The target is a DUF493 domain-containing protein from Gammaproteobacteria, possibly just one domain of the full protein. Its site combines a hydrophobic patch on the strands, a polar loop beside it and part of the N-terminal tail. The binder is a 118-residue nanobody, numbered sequentially along the chain rather than by an antibody scheme. All structures and binding effects here are computed, not measured.

Target sequence: MGKRLGNGNGSQHEDLIEFPCKYEVKAMGLKSVRFEALVQEIVSRHIGATDLRATQSRSSRNDRYVSITCIVWVTSREQLERIYGDLRDCPEVLMTL

Starting nanobody: QVQLVESGGGLVQPGGSLRLSCAASGFNFPILFVNWYRQVPGQGLEWVTSIFEGDDELYADSVKGRFTVSRDNPKSTVSLQMNSLKPEDTGVYYCMAGQYSRRGKFHWGQGTQVTVSS

Structure prediction before any mutation:
């Protein structure tokens, strides 16, 4: 069993995940309107048209950072891994949660 | 080599408080952020809070208002003050740190046990 926790960036992938499921994909970066749209675009590449069920944002106390949560319907671990891979490759994404 | 060491865990009654510490050493670059996670029995790992440069903070909804993260840069420590503890807060608490020039390279502590029980 490979450890998925702390795959170098704080990913929330767990061995206990049963697919298909709703999953919270969370990415953090510097606050901007561009960042939210960018996270949504990356996540949407890898899911069906109706599988992005909700998007939430939360700003840090000093309003410098934002966490974007995409609530997605996913059918496999490989799908999540593609999403997180693209998020990690995005320069604006400081971390995934 | 980079090390993070958590401490301050223990047994506490519901409604009580604990203060966890995460001591960092061996970092060659400035730490960009520190996260706290917990592994709660019967659940996977859960993000609790992040602290960034300038002591900017984010909290999970489940702990907001009860937990406070803080940093003491001269001591290279991050603390997690946990108040109004509930049995649901029981778990192993881990700190994790990311550095600027080392994107995608994160460092984890060994964990410290927190048990909230009568």
């Amino acid at each position: 069993m490979g450890k998925r926790l702390g795959n170098g960036n704080g990913s929330q992938h767990e061995d206990l995940i049963e697919f298909p499921c709703k999953y919270e994909v969370k990415a953090m970066g510097l606050k901007s309107v561009r960042f939210e749209a960018l996270v949504q675009e990356i996540v949407s590449r890898h899911i069906g048209a109706t599988d992005l069920r909700a998007t939430q944002s939360r700003s840090s106390r000093n309003d410098r950072y934002v966490s974007i949560t995409c609530i997605v319907w996913v059918t496999s671990r490989e799908q999540l891994e593609r999403i997180y891979g693209d998020l990690r490759d995005c320069p604006e994404v400081l971390m995934t949660l | 080599q980079v090390q993070l060491v958590e401490s301050g865990g223990g047994l506490v009654q519901p409604g009580g408080s604990l203060r966890l510490s995460c001591a960092a050493s061996g970092f060659n670059f400035p730490i960009l952020f520190v996260n706290w996670y917990r592994q709660v029995p019967g659940q996977g790992l859960e993000w609790v809070t992040s602290i960034f440069e300038g002591d900017d903070e984010l909290y999970a909804d489940s702990v907001k208002g009860r937990f406070t993260v803080s940093r003491d840069n001269p001591k290279s420590t991050v603390s997690l003050q946990m108040n109004s503890l509930k049995p649901e807060d029981t778990g192993v608490y881990y700190c994790m740190a990311g550095q600027y020039s080392r994107r995608g390279k994160f460092h984890w502590g060994q964990g410290t046990q927190v048990t909230v029980s009568s």

Each variant is compared with the parent sequence, the best design up to that point.

What do Lys105Glu and Phe106Glu do in CDR3? Lys105 has no steady partner, while Phe106 rests on Gly8 in the target's tail. The modelled interface improves, and both swaps are kept. The pose shifts and Glu106 hydrogen bonds to the target's Asn7, with Glu105 left free. A polar side chain may suit this polar tail, though neither swap is tested alone.

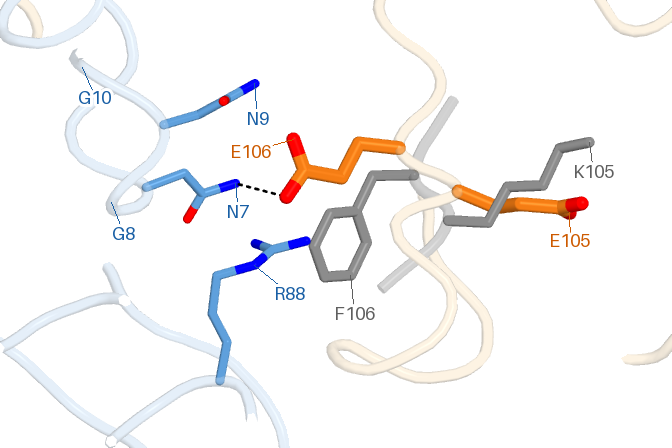
Phe106Glu and Lys105Glu near the target's Asn7, Gly8 and Asn9, with old side chains gray, new ones orange and target residues blue. Dashes in these pictures mark polar contacts in a single prediction; only those that persist from model to model count as bonds in the text.

How does a larger ring fare, with Phe52Trp in CDR2? Phe52 lies against the target's Met28, Tyr65 and Met95. The variant underperforms in silico. Tryptophan keeps those partners and adds Leu94, but the pose moves, so the extra bulk may come at the expense of fit.

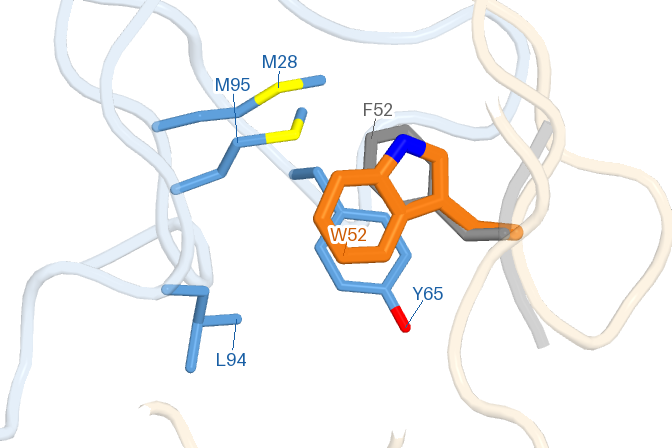
Phe52Trp among the target's Met28, Tyr65, Leu94 and Met95.

What about Asn35Val, Ser50Gly and Asp56Glu together? Asn35 in CDR1 grazes the target's Met95 and Leu97, and Ser50 in CDR2 brushes Met28. Asp56, also in CDR2, hydrogen bonds to Ser60 and to the backbone of Arg61, Asn62 and Arg64 in the target's loop. The combination is expected to hurt badly, and no reliable pose emerges. Glutamate keeps the charge but may be too long for that network.

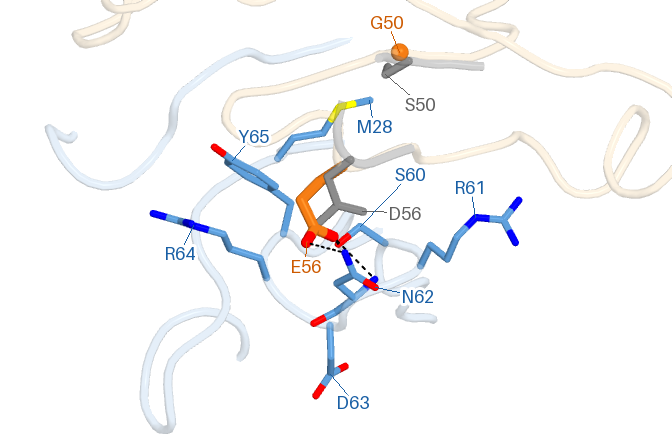
Asp56Glu and Ser50Gly with the target's Met28 and its Ser60 to Tyr65 stretch.

What happens with Asn35Met and Asp56Gln? Asn35 sits at the edge of the target's Met95 and Leu97, and Asp56 holds the loop. The modelled interface deteriorates sharply, leaving the binder's position uncertain. Glutamine is longer and neutral, probably a poor substitute for a carboxylate facing backbone amides, though methionine may share the blame.

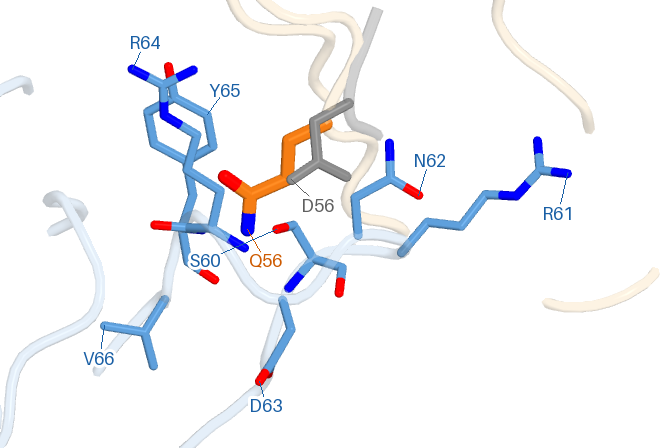
Asp56Gln, overlaid on the parent's pose, beside the target's Ser60 to Val66.

Does Ser101Gln matter? This CDR3 serine makes no lasting contact with the target. The variant performs about the same in silico, and the parent sequence stays. Although the pose shifts, glutamine finds no partner either.

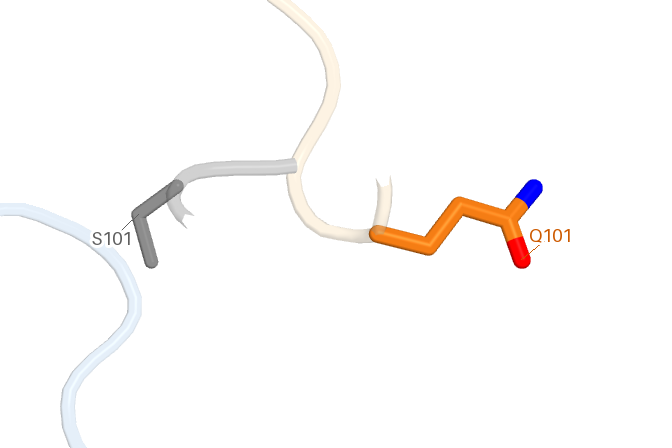
Ser101Gln with the parent overlaid on the variant's pose and no target residue close enough to draw.

Where do Ser50Ile and Asp56Arg lead? Ser50 just reaches the target's Met28, while Asp56 nestles against Ser60, Asn62 and Tyr65. The variant underperforms by a wide margin in silico and has no dependable pose. Arginine cannot accept hydrogen bonds as aspartate does, and it brings positive charge to a loop already carrying arginines. Isoleucine may also crowd the interface.

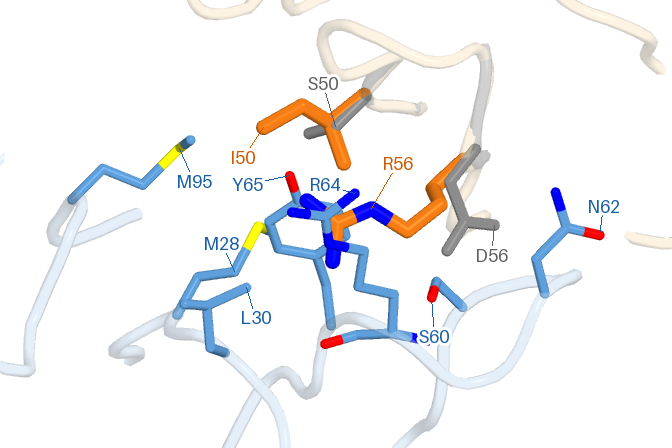
Asp56Arg and Ser50Ile, overlaid on the parent's pose, near the target's Met28, Ser60, Asn62 and Tyr65.

What comes of Leu58Met in CDR2 with Tyr100Arg in CDR3? Leu58 contacts the target's Met28, Arg58 and Ser67, and Tyr100 skims Leu94. The pair is expected to help and joins the parent sequence. In a shifted pose, Met58 retains leucine's partners and adds Ser60, Tyr65 and Val66, while the binder's Leu32 settles on Leu94. Arg100 has no steady contact. Flexible methionine plausibly follows the strand surface better, although the swaps arrive together.

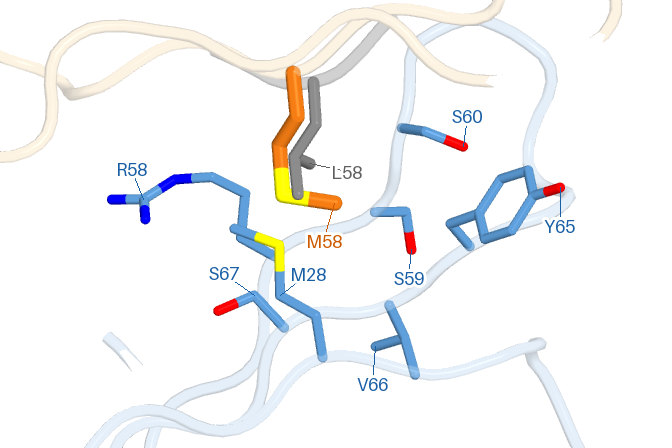
Leu58Met against the target's Met28, Arg58, Ser60, Tyr65, Val66 and Ser67.

How do Ser50Met, Asp56Thr and Arg103Phe play out? Ser50 lightly touches the target's Met28 and Met95, and Asp56 grips the loop. Arg103 in CDR3 hydrogen bonds to the backbone of Arg88, Cys90, Pro91 and Val93. The modelled interface deteriorates severely, with no trustworthy placement. The variant alters two hydrogen-bonding residues and enlarges a small one, so the cause cannot be singled out.

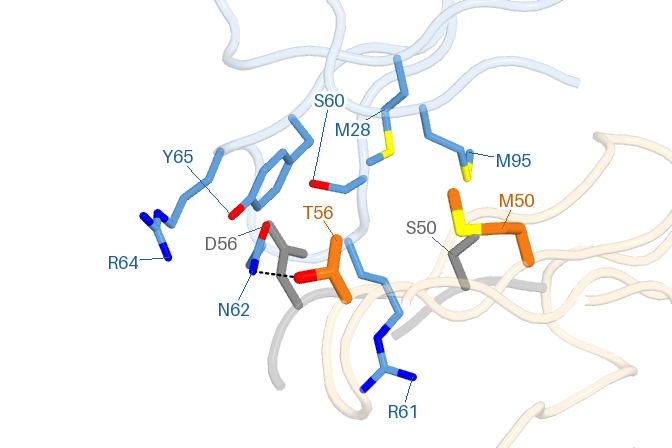
Asp56Thr and Ser50Met near the target's Met28, Met95 and the Ser60 loop.

What does Ser50Asp do alone? The serine sits just within reach of the target's Met28 and Met95. This swap is expected to hurt. Aspartate presses on Met28, the pose shifts, and the binder's Phe52 and Met58 both lose that residue. Placing a charge against a hydrophobic patch is probably costly.

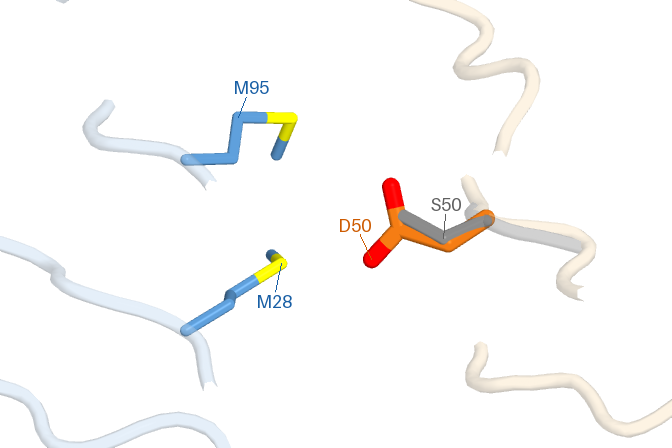
Ser50Asp beside the target's Met28 and Met95.

What if CDR3 gains a side chain through Gly98Ile? The glycine has no steady target contact. The variant outperforms its parent in silico and is carried forward. Isoleucine itself only grazes the target's Asn7, but the binder's framework Tyr37 now bonds to the Asn7 backbone and rests on Gly8, and Glu106 regains its bond to Asn7. Phe52 lets go of Met28 and Met95. The benefit may be indirect, with a firmer CDR3 helping to seat the tail.

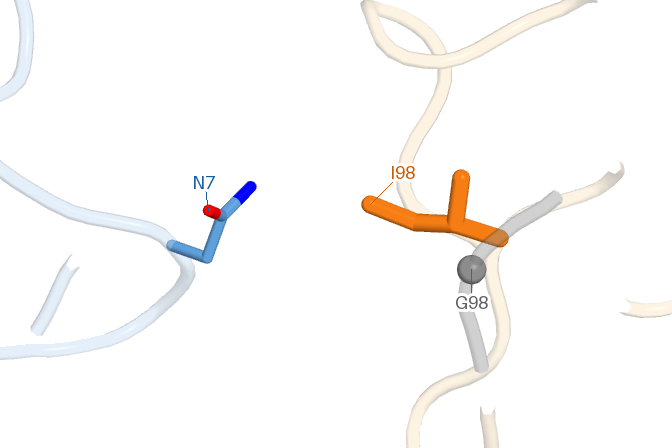
Gly98Ile next to the target's Asn7.

What is the effect of Phe33Tyr, Met58Leu and Met96Lys? Phe33 in CDR1 leans on the target's Met95, Met58 spreads across the strands, and Met96 in CDR3 brushes Asn7. The modelled interface deteriorates greatly. Tyr33 adds a hydrogen bond to the Leu94 backbone, but Leu58 gives up Tyr65, Val66 and Ser67, and Lys96 has no partner. As the pose shifts, the binder's Tyr37 releases the tail and its Tyr59 loses a backbone bond to Arg58. Those losses likely outweigh the new bond.

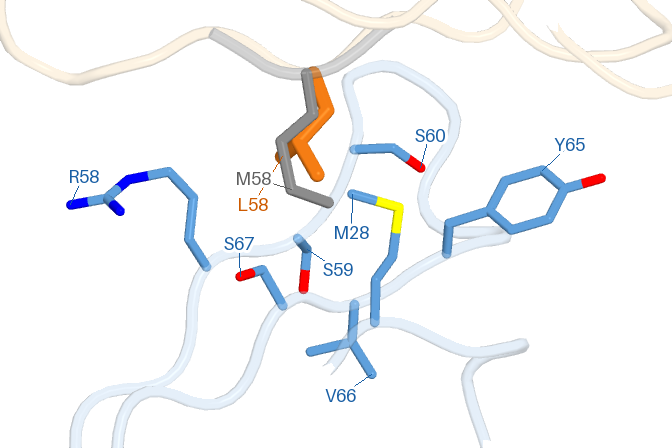
Met58Leu with the target's Met28, Arg58 to Ser60 and Tyr65 to Ser67.

How does Phe52Lys fare? In this parent, Phe52 lies against the target's Tyr65. The swap is expected to hurt greatly, and the complex cannot be modelled with confidence. Lysine trades a flat hydrophobic face for a flexible charged chain. Together with the tryptophan result, this suggests that both size and chemistry matter here.

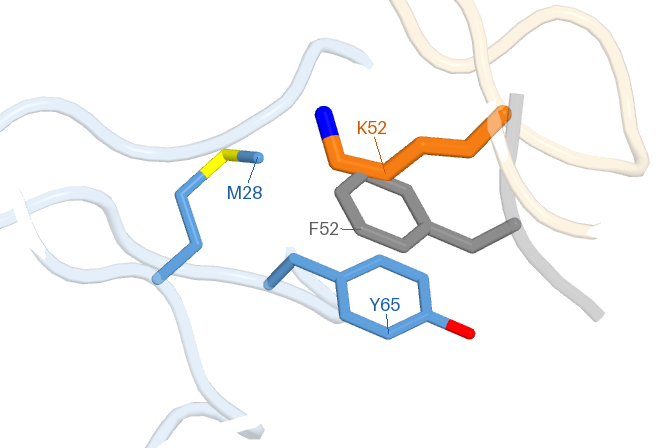
Phe52Lys near the target's Met28 and Tyr65.

What about pairing Asp56Ser with Arg103Phe? Asp56 bonds into the target's loop, and Arg103 to the backbone of Arg88 and Val93. In silico, the variant underperforms heavily. Serine bonds to Ser60 and Asn62 but loses the loop's backbone, and Phe103 finds no partner. The pose shifts, and the binder's Tyr37 and Glu106 leave the tail. New packing by Phe33 and Phe52 apparently cannot replace the lost polar contacts.

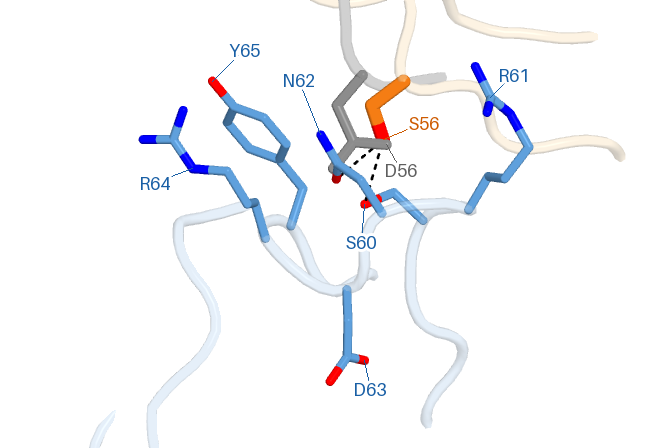
Asp56Ser beside the target's Ser60 to Tyr65.

What follows from Leu32Val and Phe33Met in CDR1, plus Arg102Pro in CDR3? Leu32 only skims the target's Leu94, Phe33 rests on Met95, and Arg102 has no steady partner. The modelled interface improves, and all three swaps enter the parent sequence. Val32 sits more firmly on Leu94, Met33 keeps Met95, and the binder's Ile98 now reaches Met95 too, though Arg103 loses its bond to Val93. Slimmer side chains may let the patch fit more closely, while Pro102, still without a contact, could stiffen CDR3.

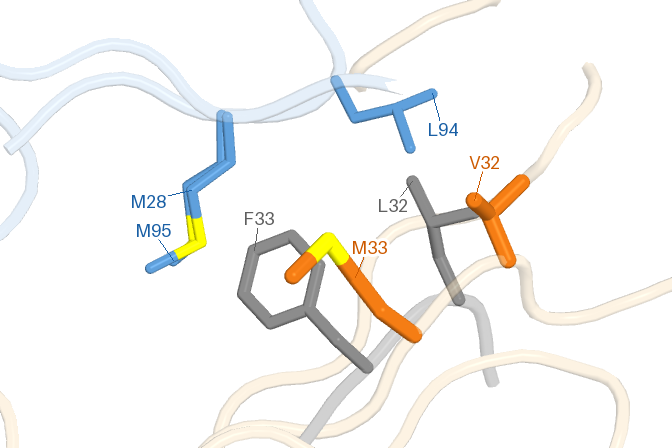
Phe33Met and Leu32Val with the target's Met28, Leu94 and Met95.

How does CDR2 respond to Ser50Ile, Phe52Asn and Gly54Trp? Ser50 grazes the target's Met28 and Met95, Phe52 contacts Tyr65, and Gly54 brushes Arg64. The set is expected to hurt severely, and no credible pose is found. Losing the ring could be enough, but the added bulk on either side may contribute.

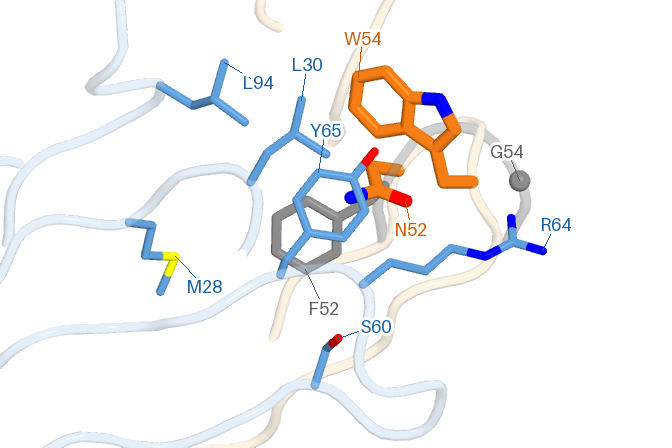
Gly54Trp and Phe52Asn, overlaid on the parent's pose, near the target's Met28, Arg64 and Tyr65.

What do Tyr59Asp in CDR2 and Arg103Thr do? Tyr59 lightly touches the target's Arg58, while Arg103 bonds to the backbone of Arg88, Asp89 and Cys90 and lies on Pro91. The modelled interface is about as good as before, so the parent sequence is retained. Asp59 gains a salt bridge and a backbone hydrogen bond with Arg58, and Thr103 has no steady contact. Gain and loss may cancel, or neither may matter much.

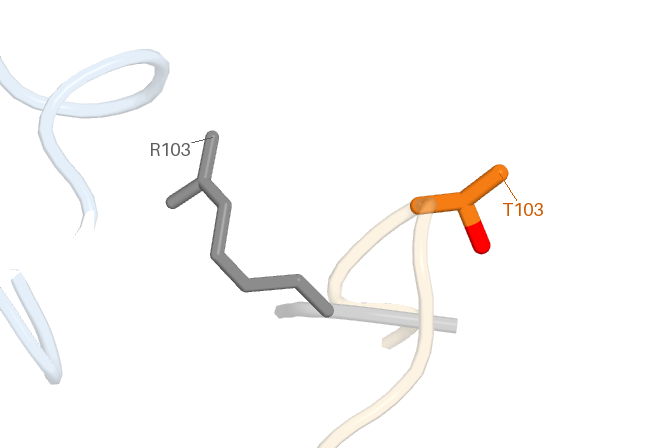
Arg103Thr with the parent overlaid on the variant's pose and no target residue near enough to draw.

The best design overall carries Leu32Val, Phe33Met, Leu58Met, Gly98Ile, Tyr100Arg, Arg102Pro, Lys105Glu and Phe106Glu. It far outperforms the starting nanobody in silico, with a confidently predicted interface.

Final nanobody: QVQLVESGGGLVQPGGSLRLSCAASGFNFPIVMVNWYRQVPGQGLEWVTSIFEGDDEMYADSVKGRFTVSRDNPKSTVSLQMNSLKPEDTGVYYCMAIQRSPRGEEHWGQGTQVTVSS

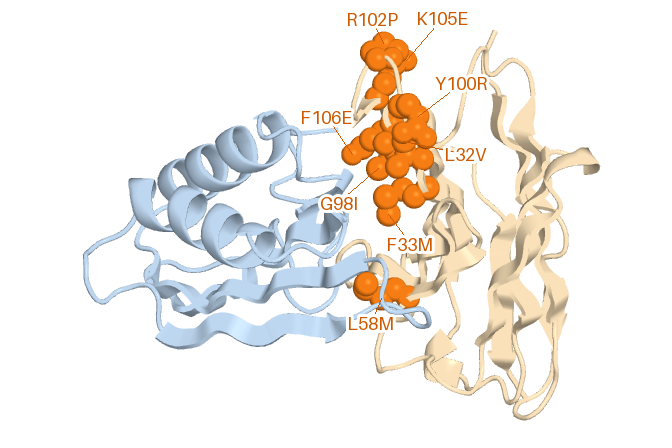
The whole final complex, with the target pale blue, the binder pale orange and side chains that differ from the start as orange spheres.

For the target's polar loop, the predictions favor a short carboxylate at binder position 56. Every variant replacing Asp56 fares far worse in silico, although each carries other swaps too. Nearby, the binder's Glu57 and Asp61 form salt bridges with the target's Arg61 and Arg58.

On the strands, they favor hydrophobic side chains that fit without crowding: Phe52 against the target's Tyr65, Met58 and Trp47 on Met28, Val32 on Leu94, and Met33 and Ile98 on Met95. The tail is met by the binder's Tyr37, the framework backbone and Glu106, which pairs with the target's Arg4 and Asn7. The binder's Arg103 bonds to the backbone around Arg88 but may be replaceable.

The predictions argue against tryptophan or lysine at binder position 52, a negative charge at 50 and, less certainly, bulk at 50. They also discourage gaining a local contact at the cost of the hold on the target's loop or tail.